# Antibody Fv variants against a bacterial ParB/Sulfiredoxin domain-containing protein

The surface covered by this antibody Fv was a mostly helical face of a bacterial ParB/Sulfiredoxin domain-containing protein, where a nonpolar patch lay among charged and polar side chains.

Target: MAKKTEIKWLSEPEAHNYPAALSYLNLIYDEQTAIGYVDNLKQAKISEFKAKDIFRASNLSLLGISNTQINKNQQKIQSGDKLSPILLVRDPVNGKVIVADGYHRLCAIYTYDEDAVIPCKIV

Starting design: VH: QVQLVQSGAEVKKPGASVKVSCKASGYTFTSNDIHWVRQAPGQGLEWIGYIGRRGEPKYYNQKFKNRVTMTRDTSTSTAYMELSRLRSEDTAVYYCARANLFDPLRMLVMAIWGQGTTLTVSS VL: DIQMTQSPSSLSASVGDRVTITCKASQSISDDDDNFLNWYQQKPGKAPKLLIYAASKLQSGVPSRFSGSGSGTDFTLTISPVQAEDFATYYCQQFYGFPDTFGAGTKLELK

Predicted complex (target, then binder):
């Protein structure tokens, strides 16, 4: 069997991941609630979840490798460049998790290895 | 009028500590993060870190992580930065600055600055 | 840490000139169409003043003779036409990754 390249991760999200999460959460929540989640994500510790479990909990569709952002993330995996942890928000009312930042990274990783363990911040 | 007014100049000996204050007026103090930046004489700008609008999260540049403490006091609308174990290379002007949390494009952008506090560290 | 390299370190210009200042990041500081770079002006004894945020967006109250452009690793601040009050030091700053980092500055001098 061909060997899979180890996926490399940053130990913490990049600074720009938090504005991206806020921009997405502003579509779902009022401004005060969205910034509250971002504040909590900044403080959260890293947790680990499998790519397939995040997908199942999020109910998101898988984007294919023809998507430009997914292709860029696949290239990062192959070149050994580090990826940022994924930002998650629990939505217990609807029984799901919201991917506040990292949807394209999640798609790329899932396509590469659905059992991959992904570092996340979850609130 | 939105203002950040900083405490006065300090002269310290090596090994001492300094606590610089940054008093906010003209806006709701708990609606913004406070960043700290320094500038050594004749040099460029160096980011020290930030403190979240409610006292958390705190993020320190690793260069300072064991010597800097940021706090804020809601009752006086004042943010503080304490730098310990001072060295001569800590001689600089120290600025506080405010970021706008409710606009993702401006979330980490320092639009409003204090006047600066000069610290001189000498034997 | 993301290193920001500004050039030139200094330049001379006359009132009415067109001036460009460049800033290069050690890695891309763009994500999709968003560019995580700011420009500041600083005069002696004063705090920095925000001019441009997100590479190209003009801060409120800043004259339209200031403009910013660029993406990826290469960014430019343009002042056209230069006015007497524009002689100062200019800094770029990235906020793509922690810690925030600044360029070393470009001093714009008369003549």
């Amino acid at each position: 069997m061909a060997k899979k390249t180890e996926i490399k991760w940053l130990s913490e999200p990049e600074a720009h991941n938090y504005p991206a999460a806020l921009s997405y959460l502003n579509l779902i929540y009022d401004e005060q609630t969205a910034i509250g989640y971002v504040d909590n994500l900044k403080q959260a510790k890293i947790s680990e979840f499998k790519a397939k479990d995040i997908f199942r909990a999020s109910n998101l569709s898988l984007l294919g490798i023809s998507n430009t952002q997914i292709n860029k993330n696949q290239q990062k995996i192959q070149s050994g460049d580090k990826l940022s942890p994924i930002l998650l928000v629990r939505d217990p009312v609807n029984g799901k998790v919201i991917v506040a930042d990292g949807y394209h990274r999640l798609c790329a990783i899932y396509t590469y290895d659905e059992d991959a363990v992904i570092p996340c911040k979850i609130v | 009028q939105v203002q950040l007014v900083q405490s006065g100049a300090e002269v310290k000996k090596p090994g001492a500590s300094v606590k610089v204050s940054c008093k906010a007026s003209g806006y709701t103090f708990t609606s913004n993060d406070i960043h700290w930046v320094r500038q050594a004489p004749g040099q460029g700008l160096e980011w020290i870190g930030y403190i979240g609008r409610r006292g958390e999260p705190k993020y320190y540049n690793q260069k300072f992580k064991n010597r800097v403490t940021m706090t804020r006091d809601t009752s006086t609308s004042t943010a503080y930065m304490e730098l310990s174990r001072l060295r001569s290379e800590d001689t600089a002007v120290y600025y506080c600055a405010r970021a706008n949390l409710f606009d993702p494009l401006r979330m980490l952008v320092m639009a409003i600055w204090g006047q600066g506090t000069t610290l001189t560290v000498s034997s | 840490d993301i290193q920001m390299t500004q050039s030139p370190s200094s330049l001379s210009a006359s009132v009415g000139d067109r001036v460009t200042i460049t800033c290069k990041a050690s890695q891309s500081i763009s994500d999709d169409d968003d560019n995580f770079l700011n420009w500041y002006q600083q005069k002696p004894g004063k705090a920095p003043k925000l001019l441009i945020y997100a590479a190209s967006k003009l801060q409120s109250g800043v004259p339209s003779r200031f403009s910013g452009s660029g993406s990826g690793t290469d960014f430019t601040l343009t002042i056209s036409p230069v006015q007497a009050e524009d002689f100062a030091t200019y800094y770029c700053q990235q906020f793509y990754g922690f810690p925030d980092t600044f360029g070393a500055g470009t001093k714009l001098e008369l003549k």

All structures and outcomes described here were predicted computationally, and none was checked by experiment. Numbering is sequential along each chain. Binder residues are marked VH or VL, and unmarked residues belong to the target.

In the starting design, CDR-H3 covered the nonpolar patch around Pro19, Leu22 and Ile35. CDR-H1 and CDR-H2 faced Asp39, Lys42 and Gln43, while the VL loops gathered around Ala15 and His16.

## VH Asp33Trp + VL Gly97Ile

VH Asp33 formed a salt bridge with Lys42, close to the like-charged Asp39, and VL Gly97 grazed Glu14 and Ala15. The mutant ranked far below the start and could not be placed reliably on the target. Losing the salt bridge may have outweighed any relief of repulsion, or either bulky replacement may have crowded the interface.

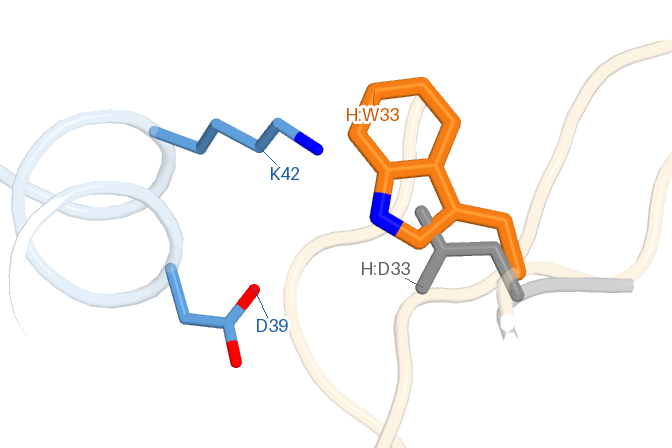
VH Asp33Trp overlaid on the earlier pose near Asp39 and Lys42, with the old side chain gray, the new one orange and target residues blue. Throughout, dashed lines are the polar contacts of just the one model drawn; the text follows the consensus of the predictions, so the two can differ.

## VH Leu108Trp + VL Phe98Arg

VH Leu108 rested against Ala15 and Pro19, and VL Phe98 also met Ala15. Predicted binding was greatly reduced, with no dependable binding mode. A large indole and a charged guanidinium group could each be hard to accommodate against these small nonpolar residues.

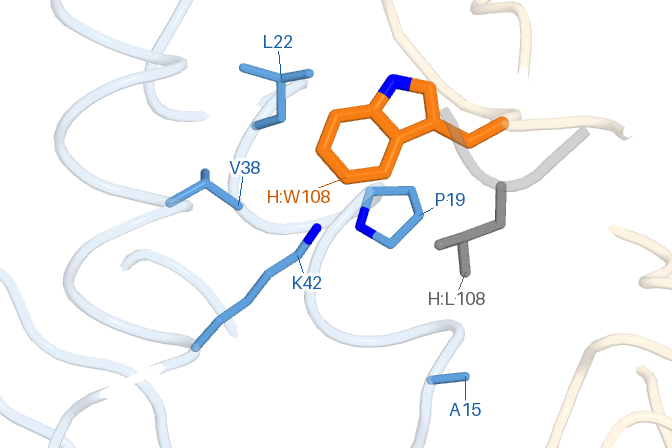
VH Leu108Trp with Ala15, Pro19, Leu22, Val38 and Lys42.

## VH Tyr50Arg + VH Glu56Gly

VH Tyr50 lightly touched Lys42, while VH Glu56 lay against Gln43. This mutant underperformed badly in silico, and its placement was uncertain. Arginine may have repelled Lys42, and glycine may have loosened the loop while giving up the Gln43 contact.

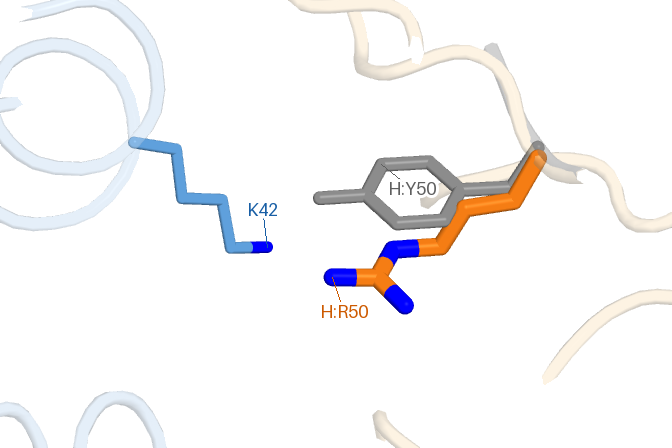
VH Tyr50Arg overlaid on the earlier pose beside Lys42.

## VH Pro104Leu + VH Leu108Ile

VH Pro104 fitted against Pro19, Leu22 and Ser23, and VH Leu108 covered Ala15 and Pro19. The pair ranked much lower and yielded no trustworthy complex. Both replacements were nonpolar, which suggests that side-chain shape or proline's restraint of the backbone mattered beyond hydrophobicity.

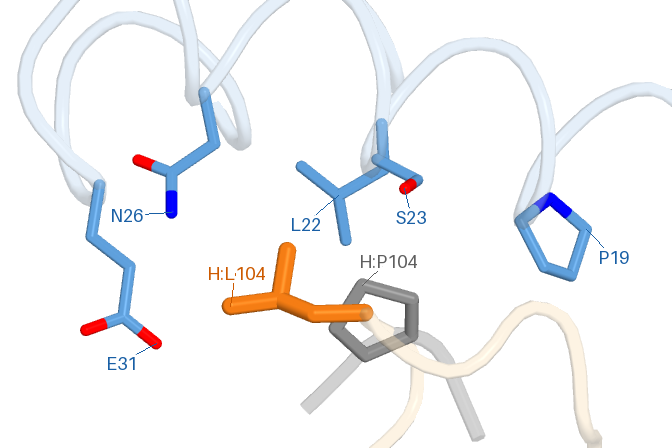
VH Pro104Leu with Pro19, Leu22, Ser23, Asn26 and Glu31.

## VH Leu101Ile + VH Pro104Asn

VH Leu101 contacted Ile35, and VH Pro104 sat on the helix bearing Leu22. The mutant was expected to be a far weaker binder, and its orientation remained unresolved. Loss of the rigid proline ring was again a plausible cause, although the isoleucine could have contributed.

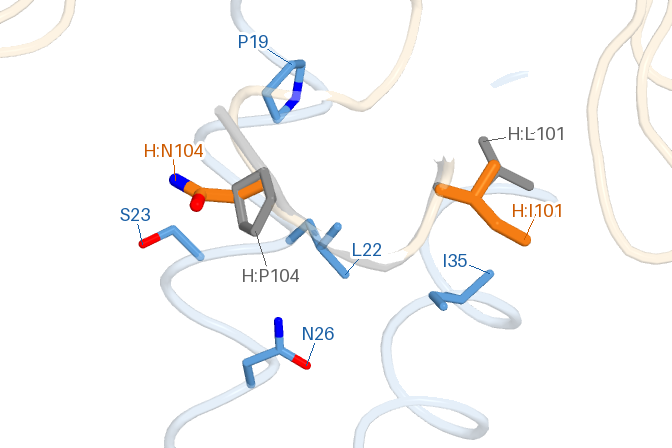
VH Pro104Asn and VH Leu101Ile near Pro19, Leu22, Ser23 and Ile35.

## VH Pro57Phe + VL Asp34Lys

VH Pro57 leaned on Lys42 and Gln43, whereas VL Asp34 had no lasting target contact. This mutant outperformed the start in silico and became the best design so far, with both replacements carried forward. The phenylalanine kept the same partners, and the new lysine found no steady one. An aromatic ring may have covered the methylene groups of Lys42 and Gln43 more fully, but an indirect effect of the charge reversal could not be excluded.

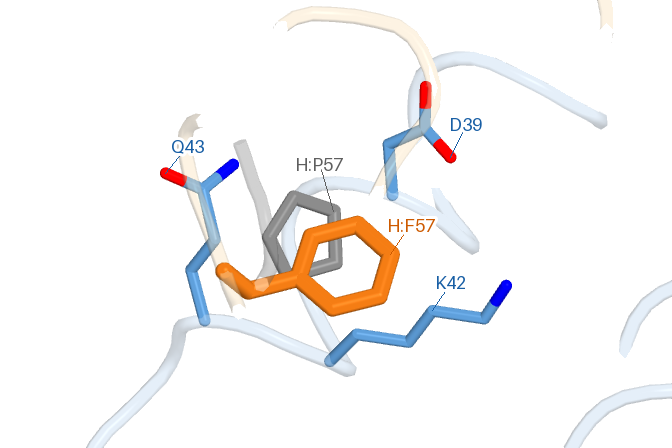
VH Pro57Phe with Asp39, Lys42 and Gln43.

## VH Leu108Ile + VL Phe98Tyr

VH Leu108 touched Ala15 and Pro19, and VL Phe98 now touched Glu14 as well as Ala15. Predicted binding was reduced relative to the best design so far. Isoleucine retained only Pro19 and tyrosine only Ala15. Although VH Arg106 reached Ser23, VH Phe102 lost Glu31, Gln32 and Ile35, suggesting that small changes of shape had shifted CDR-H3.

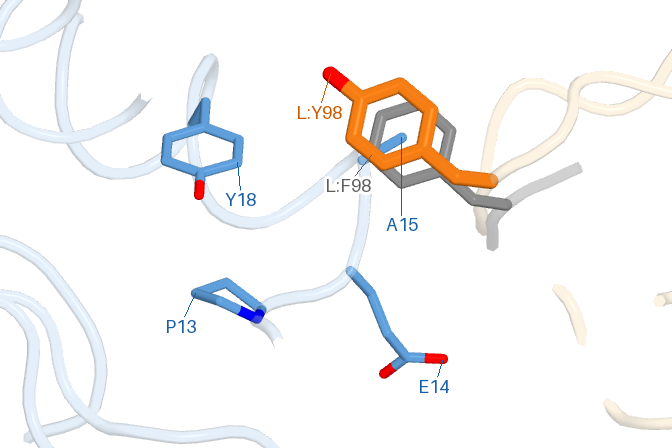
VL Phe98Tyr with Pro13, Glu14, Ala15 and Tyr18.

## VH Arg53Lys + VL Tyr96Leu

VH Arg53 formed a salt bridge with Asp39. VL Tyr96 made backbone-to-backbone hydrogen bonds with Ala15 and His16, and also packed against His16 and hydrogen-bonded to it. The mutant ranked far lower, without a credible docked arrangement. Leucine probably could not reproduce the fit of the tyrosine, and lysine kept the charge of arginine without its hydrogen-bonding geometry.

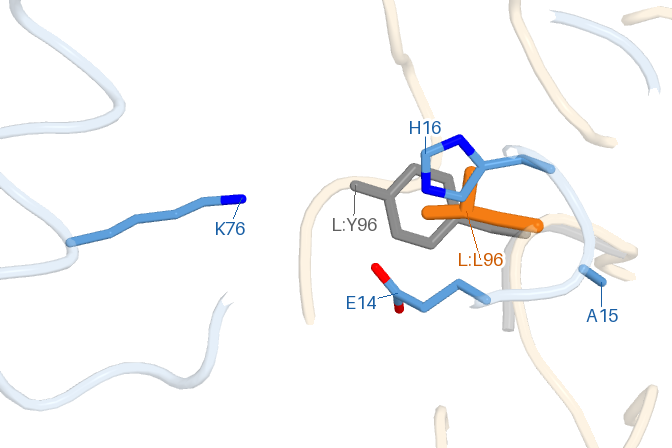
VL Tyr96Leu overlaid on the earlier pose near Glu14, Ala15, His16 and Lys76.

## VH Tyr50Phe + VH Phe57Trp

VH Tyr50 brushed Lys42, and VH Phe57 covered Lys42 and Gln43. The combination underperformed in silico. Tryptophan added Tyr18 and VH Arg54 gained a hydrogen bond to Asn40, but VH Phe50 made no steady contact and VH Met107 lost Val38. The missing hydroxyl or the larger ring may have cost more than the added contacts returned.

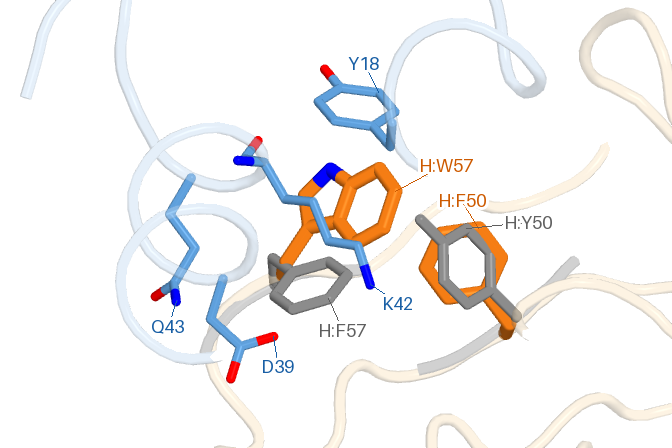
VH Phe57Trp and VH Tyr50Phe with Tyr18, Asp39, Lys42 and Gln43.

## VH Leu108Asp + VL Phe95Val

VH Leu108 lay on Ala15 and Pro19, while VL Phe95 only skimmed Ala15 and His16. Predicted binding fell sharply, and no reliable complex emerged. Burying a carboxylate against nonpolar residues was probably costly, and the smaller valine may have left a gap.

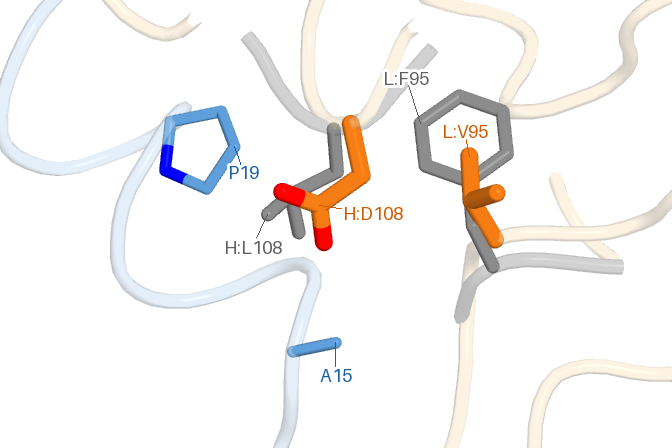
VH Leu108Asp and VL Phe95Val with Ala15 and Pro19.

## VL Asp31Arg + VL Phe98Met

VL Asp31 contacted His16, and VL Phe98 met Glu14 and Ala15. A much weaker binder was predicted, with a geometry too uncertain to interpret. Arginine may have been ill suited to the surroundings of His16, or flexible methionine a poor substitute for a flat ring.

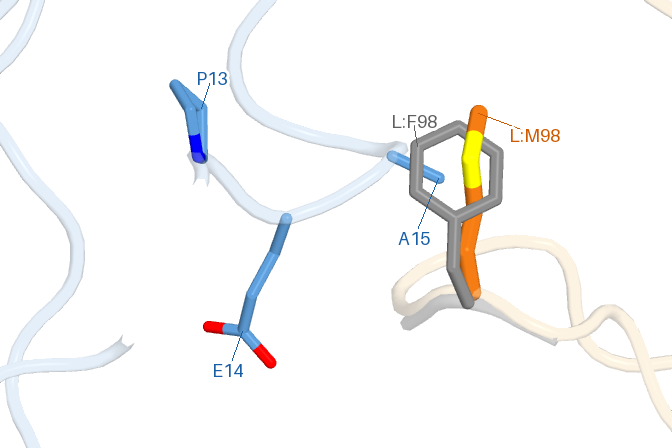
VL Phe98Met overlaid on the earlier pose near Pro13, Glu14 and Ala15.

## VH Leu108Ile + VL Phe36Thr

VH Leu108 covered Ala15 and Pro19, and VL Phe36 pressed against His16. This mutant ranked far lower and lacked a well-defined pose. Threonine probably removed useful aromatic packing. The isoleucine had also appeared in two earlier lower-ranked mutants, though never alone.

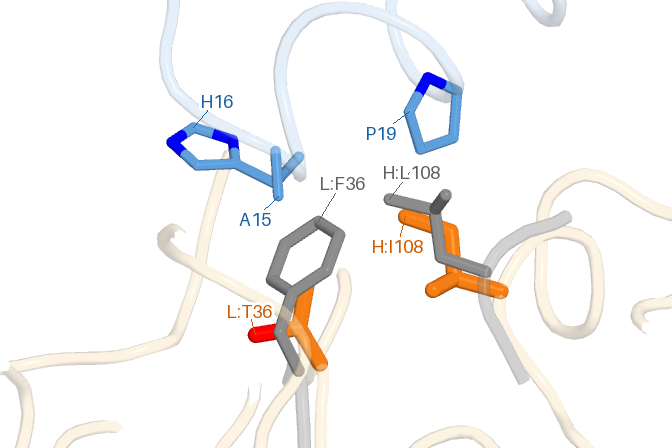
VH Leu108Ile and VL Phe36Thr with Ala15, His16 and Pro19.

## VL Tyr96Asn + VL Gly97His

VL Tyr96 held Ala15 and His16, next to the slight contact of VL Gly97 with Glu14 and Ala15. The mutant underperformed by a wide margin in silico, and its contacts could not be assigned. Loss of the tyrosine ring, or crowding by the new histidine, may have disturbed the backbone pairing.

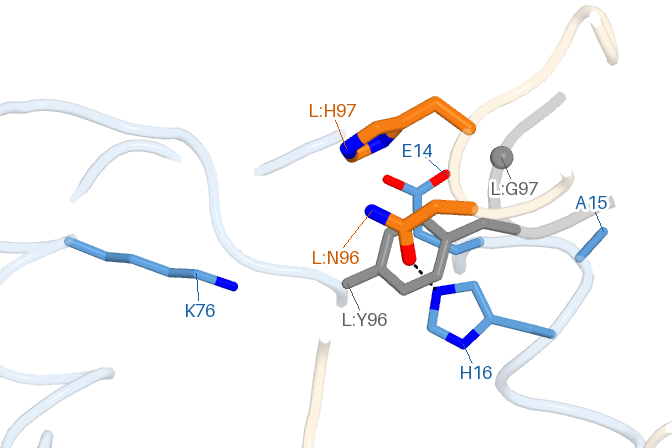
VL Tyr96Asn and VL Gly97His with Glu14, Ala15, His16 and Lys76.

## VH Phe57Glu + VH Phe102Met

VH Phe57 rested on Lys42 and Gln43, and VH Phe102 on Glu31, Gln32 and Ile35. Predicted binding was greatly reduced, leaving no convincing pose. Any attraction between glutamate and Lys42 apparently failed to make up for the removal of two aromatic faces.

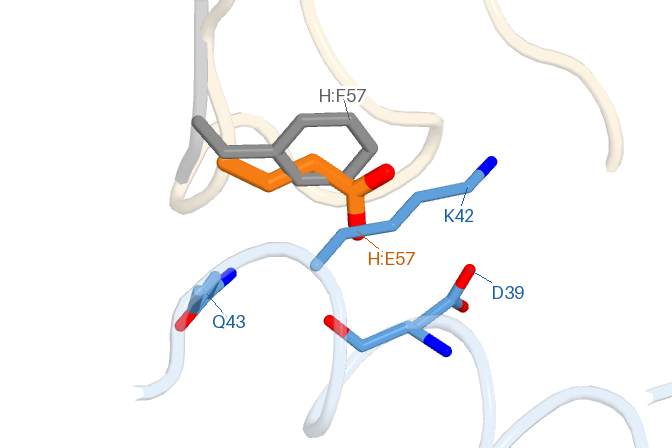
VH Phe57Glu with Asp39, Lys42 and Gln43.

## VH Arg54Asp + VL Gly97Ser

VH Arg54 formed a salt bridge with Asp39, while VL Gly97 scarcely reached Glu14 and Ala15. The mutant ranked higher and became the best design so far. VH Asp54 hydrogen-bonded to Gln43, and VL Ser97 to Glu14. Together these bonds seemed to outweigh the loss of the salt bridge and of some packing, as VH Met107 left Tyr18 and Val38 and VL Phe98 left Glu14.

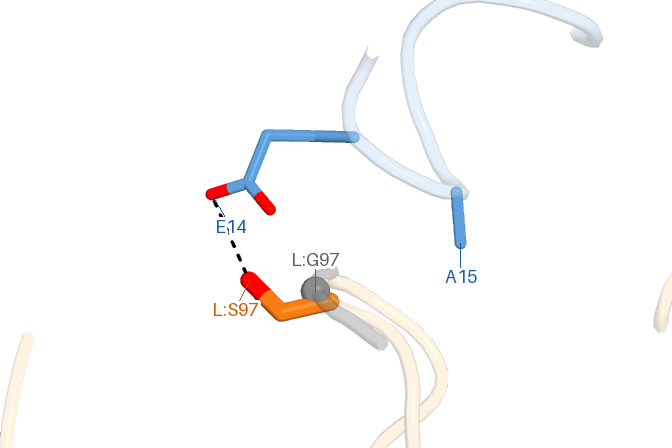
VL Gly97Ser with Glu14 and Ala15.

## VL Phe36Trp + VL Ser97Asp

VL Phe36 lay against His16, and VL Ser97 hydrogen-bonded to Glu14. This mutant was expected to be a far weaker binder and could not be positioned with confidence. Aspartate probably repelled Glu14, where serine could donate a hydrogen bond, and tryptophan may have been too large.

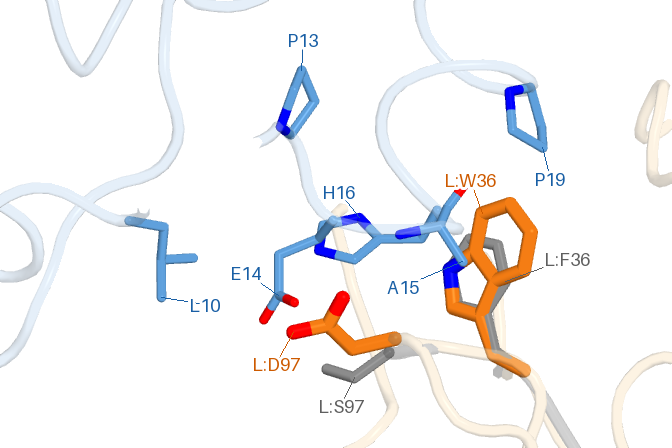
VL Ser97Asp and VL Phe36Trp overlaid on the earlier pose near Glu14, Ala15, His16 and Pro19.

## VL Asp31Tyr + VL Ser97Asn

VL Asp31 touched only His16, and VL Ser97 had its hydrogen bond to Glu14. Predicted binding was improved, and both replacements were kept. The tyrosine packed against His16, Ala20 and Asp101 and hydrogen-bonded to Asp101 and Arg105. The asparagine lay against Glu14 and hydrogen-bonded both to it and to the Ala15 backbone. Elsewhere, VH Tyr50 gained a hydrogen bond to Lys42, while VL Tyr96 lost its backbone bond to Ala15. Longer reach to polar partners may explain the gain, though the two contributions were not separated.

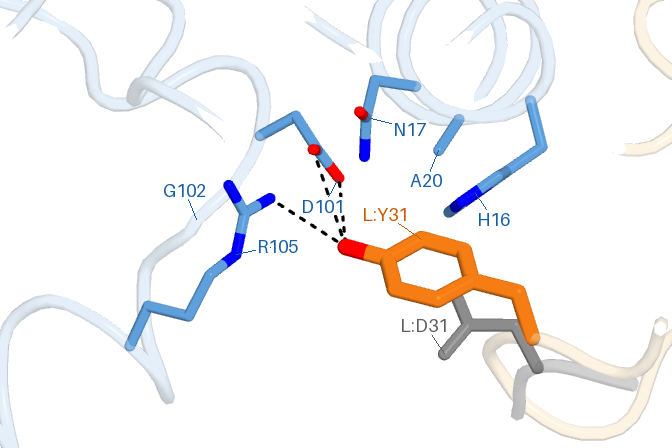
VL Asp31Tyr with His16, Ala20, Asp101 and Arg105.

## The resulting design and the preferences of the target

That last mutant was the best overall and ranked far above the start, with a moderately confident predicted interface. It carried VH Arg54Asp + VH Pro57Phe + VL Asp31Tyr + VL Asp34Lys + VL Gly97Asn.

Final design: VH: QVQLVQSGAEVKKPGASVKVSCKASGYTFTSNDIHWVRQAPGQGLEWIGYIGRDGEFKYYNQKFKNRVTMTRDTSTSTAYMELSRLRSEDTAVYYCARANLFDPLRMLVMAIWGQGTTLTVSS VL: DIQMTQSPSSLSASVGDRVTITCKASQSISYDDKNFLNWYQQKPGKAPKLLIYAASKLQSGVPSRFSGSGSGTDFTLTISPVQAEDFATYYCQQFYNFPDTFGAGTKLELK

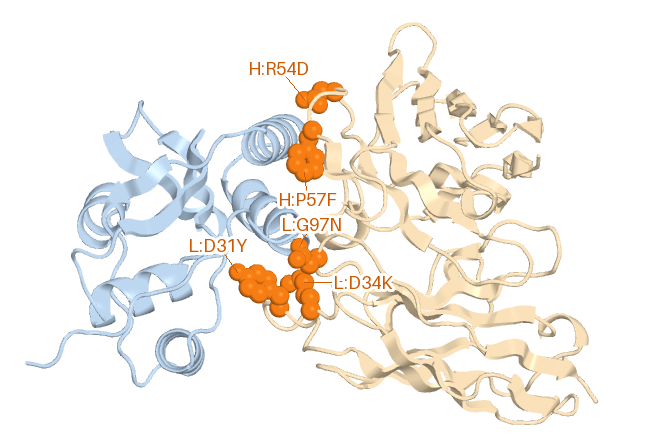
The final complex, with the target pale blue, the binder pale orange and side chains that differ from the start as orange spheres.

The predictions favored a closely fitted nonpolar core: VH Pro104, VH Met107 and VH Leu108 along the helix from Ala15 to Ser23, and VH Phe102 against Glu31 and Ile35. Around Ala15 and His16 they favored the aromatic rings of VL Phe36, VL Tyr96 and VL Phe98.

At the rim, they favored keeping VH Asp33 paired with Lys42 and VH Arg53 with Asp39, supported by VH Tyr50 and VH Phe57 at Lys42 and VH Asp54 at Gln43. A small, neutral hydrogen-bond donor at VL position 97 suited Glu14, and tyrosine at VL position 31 extended the interface to Asp101 and Arg105.

Because replacements always came in pairs, these individual preferences remain inferences. With that caution, the predictions argued against replacing VH Pro104 or VH Leu108, stripping or enlarging the contacting aromatic rings, putting charge on the nonpolar patch, and placing bulky or acidic side chains at VL position 97.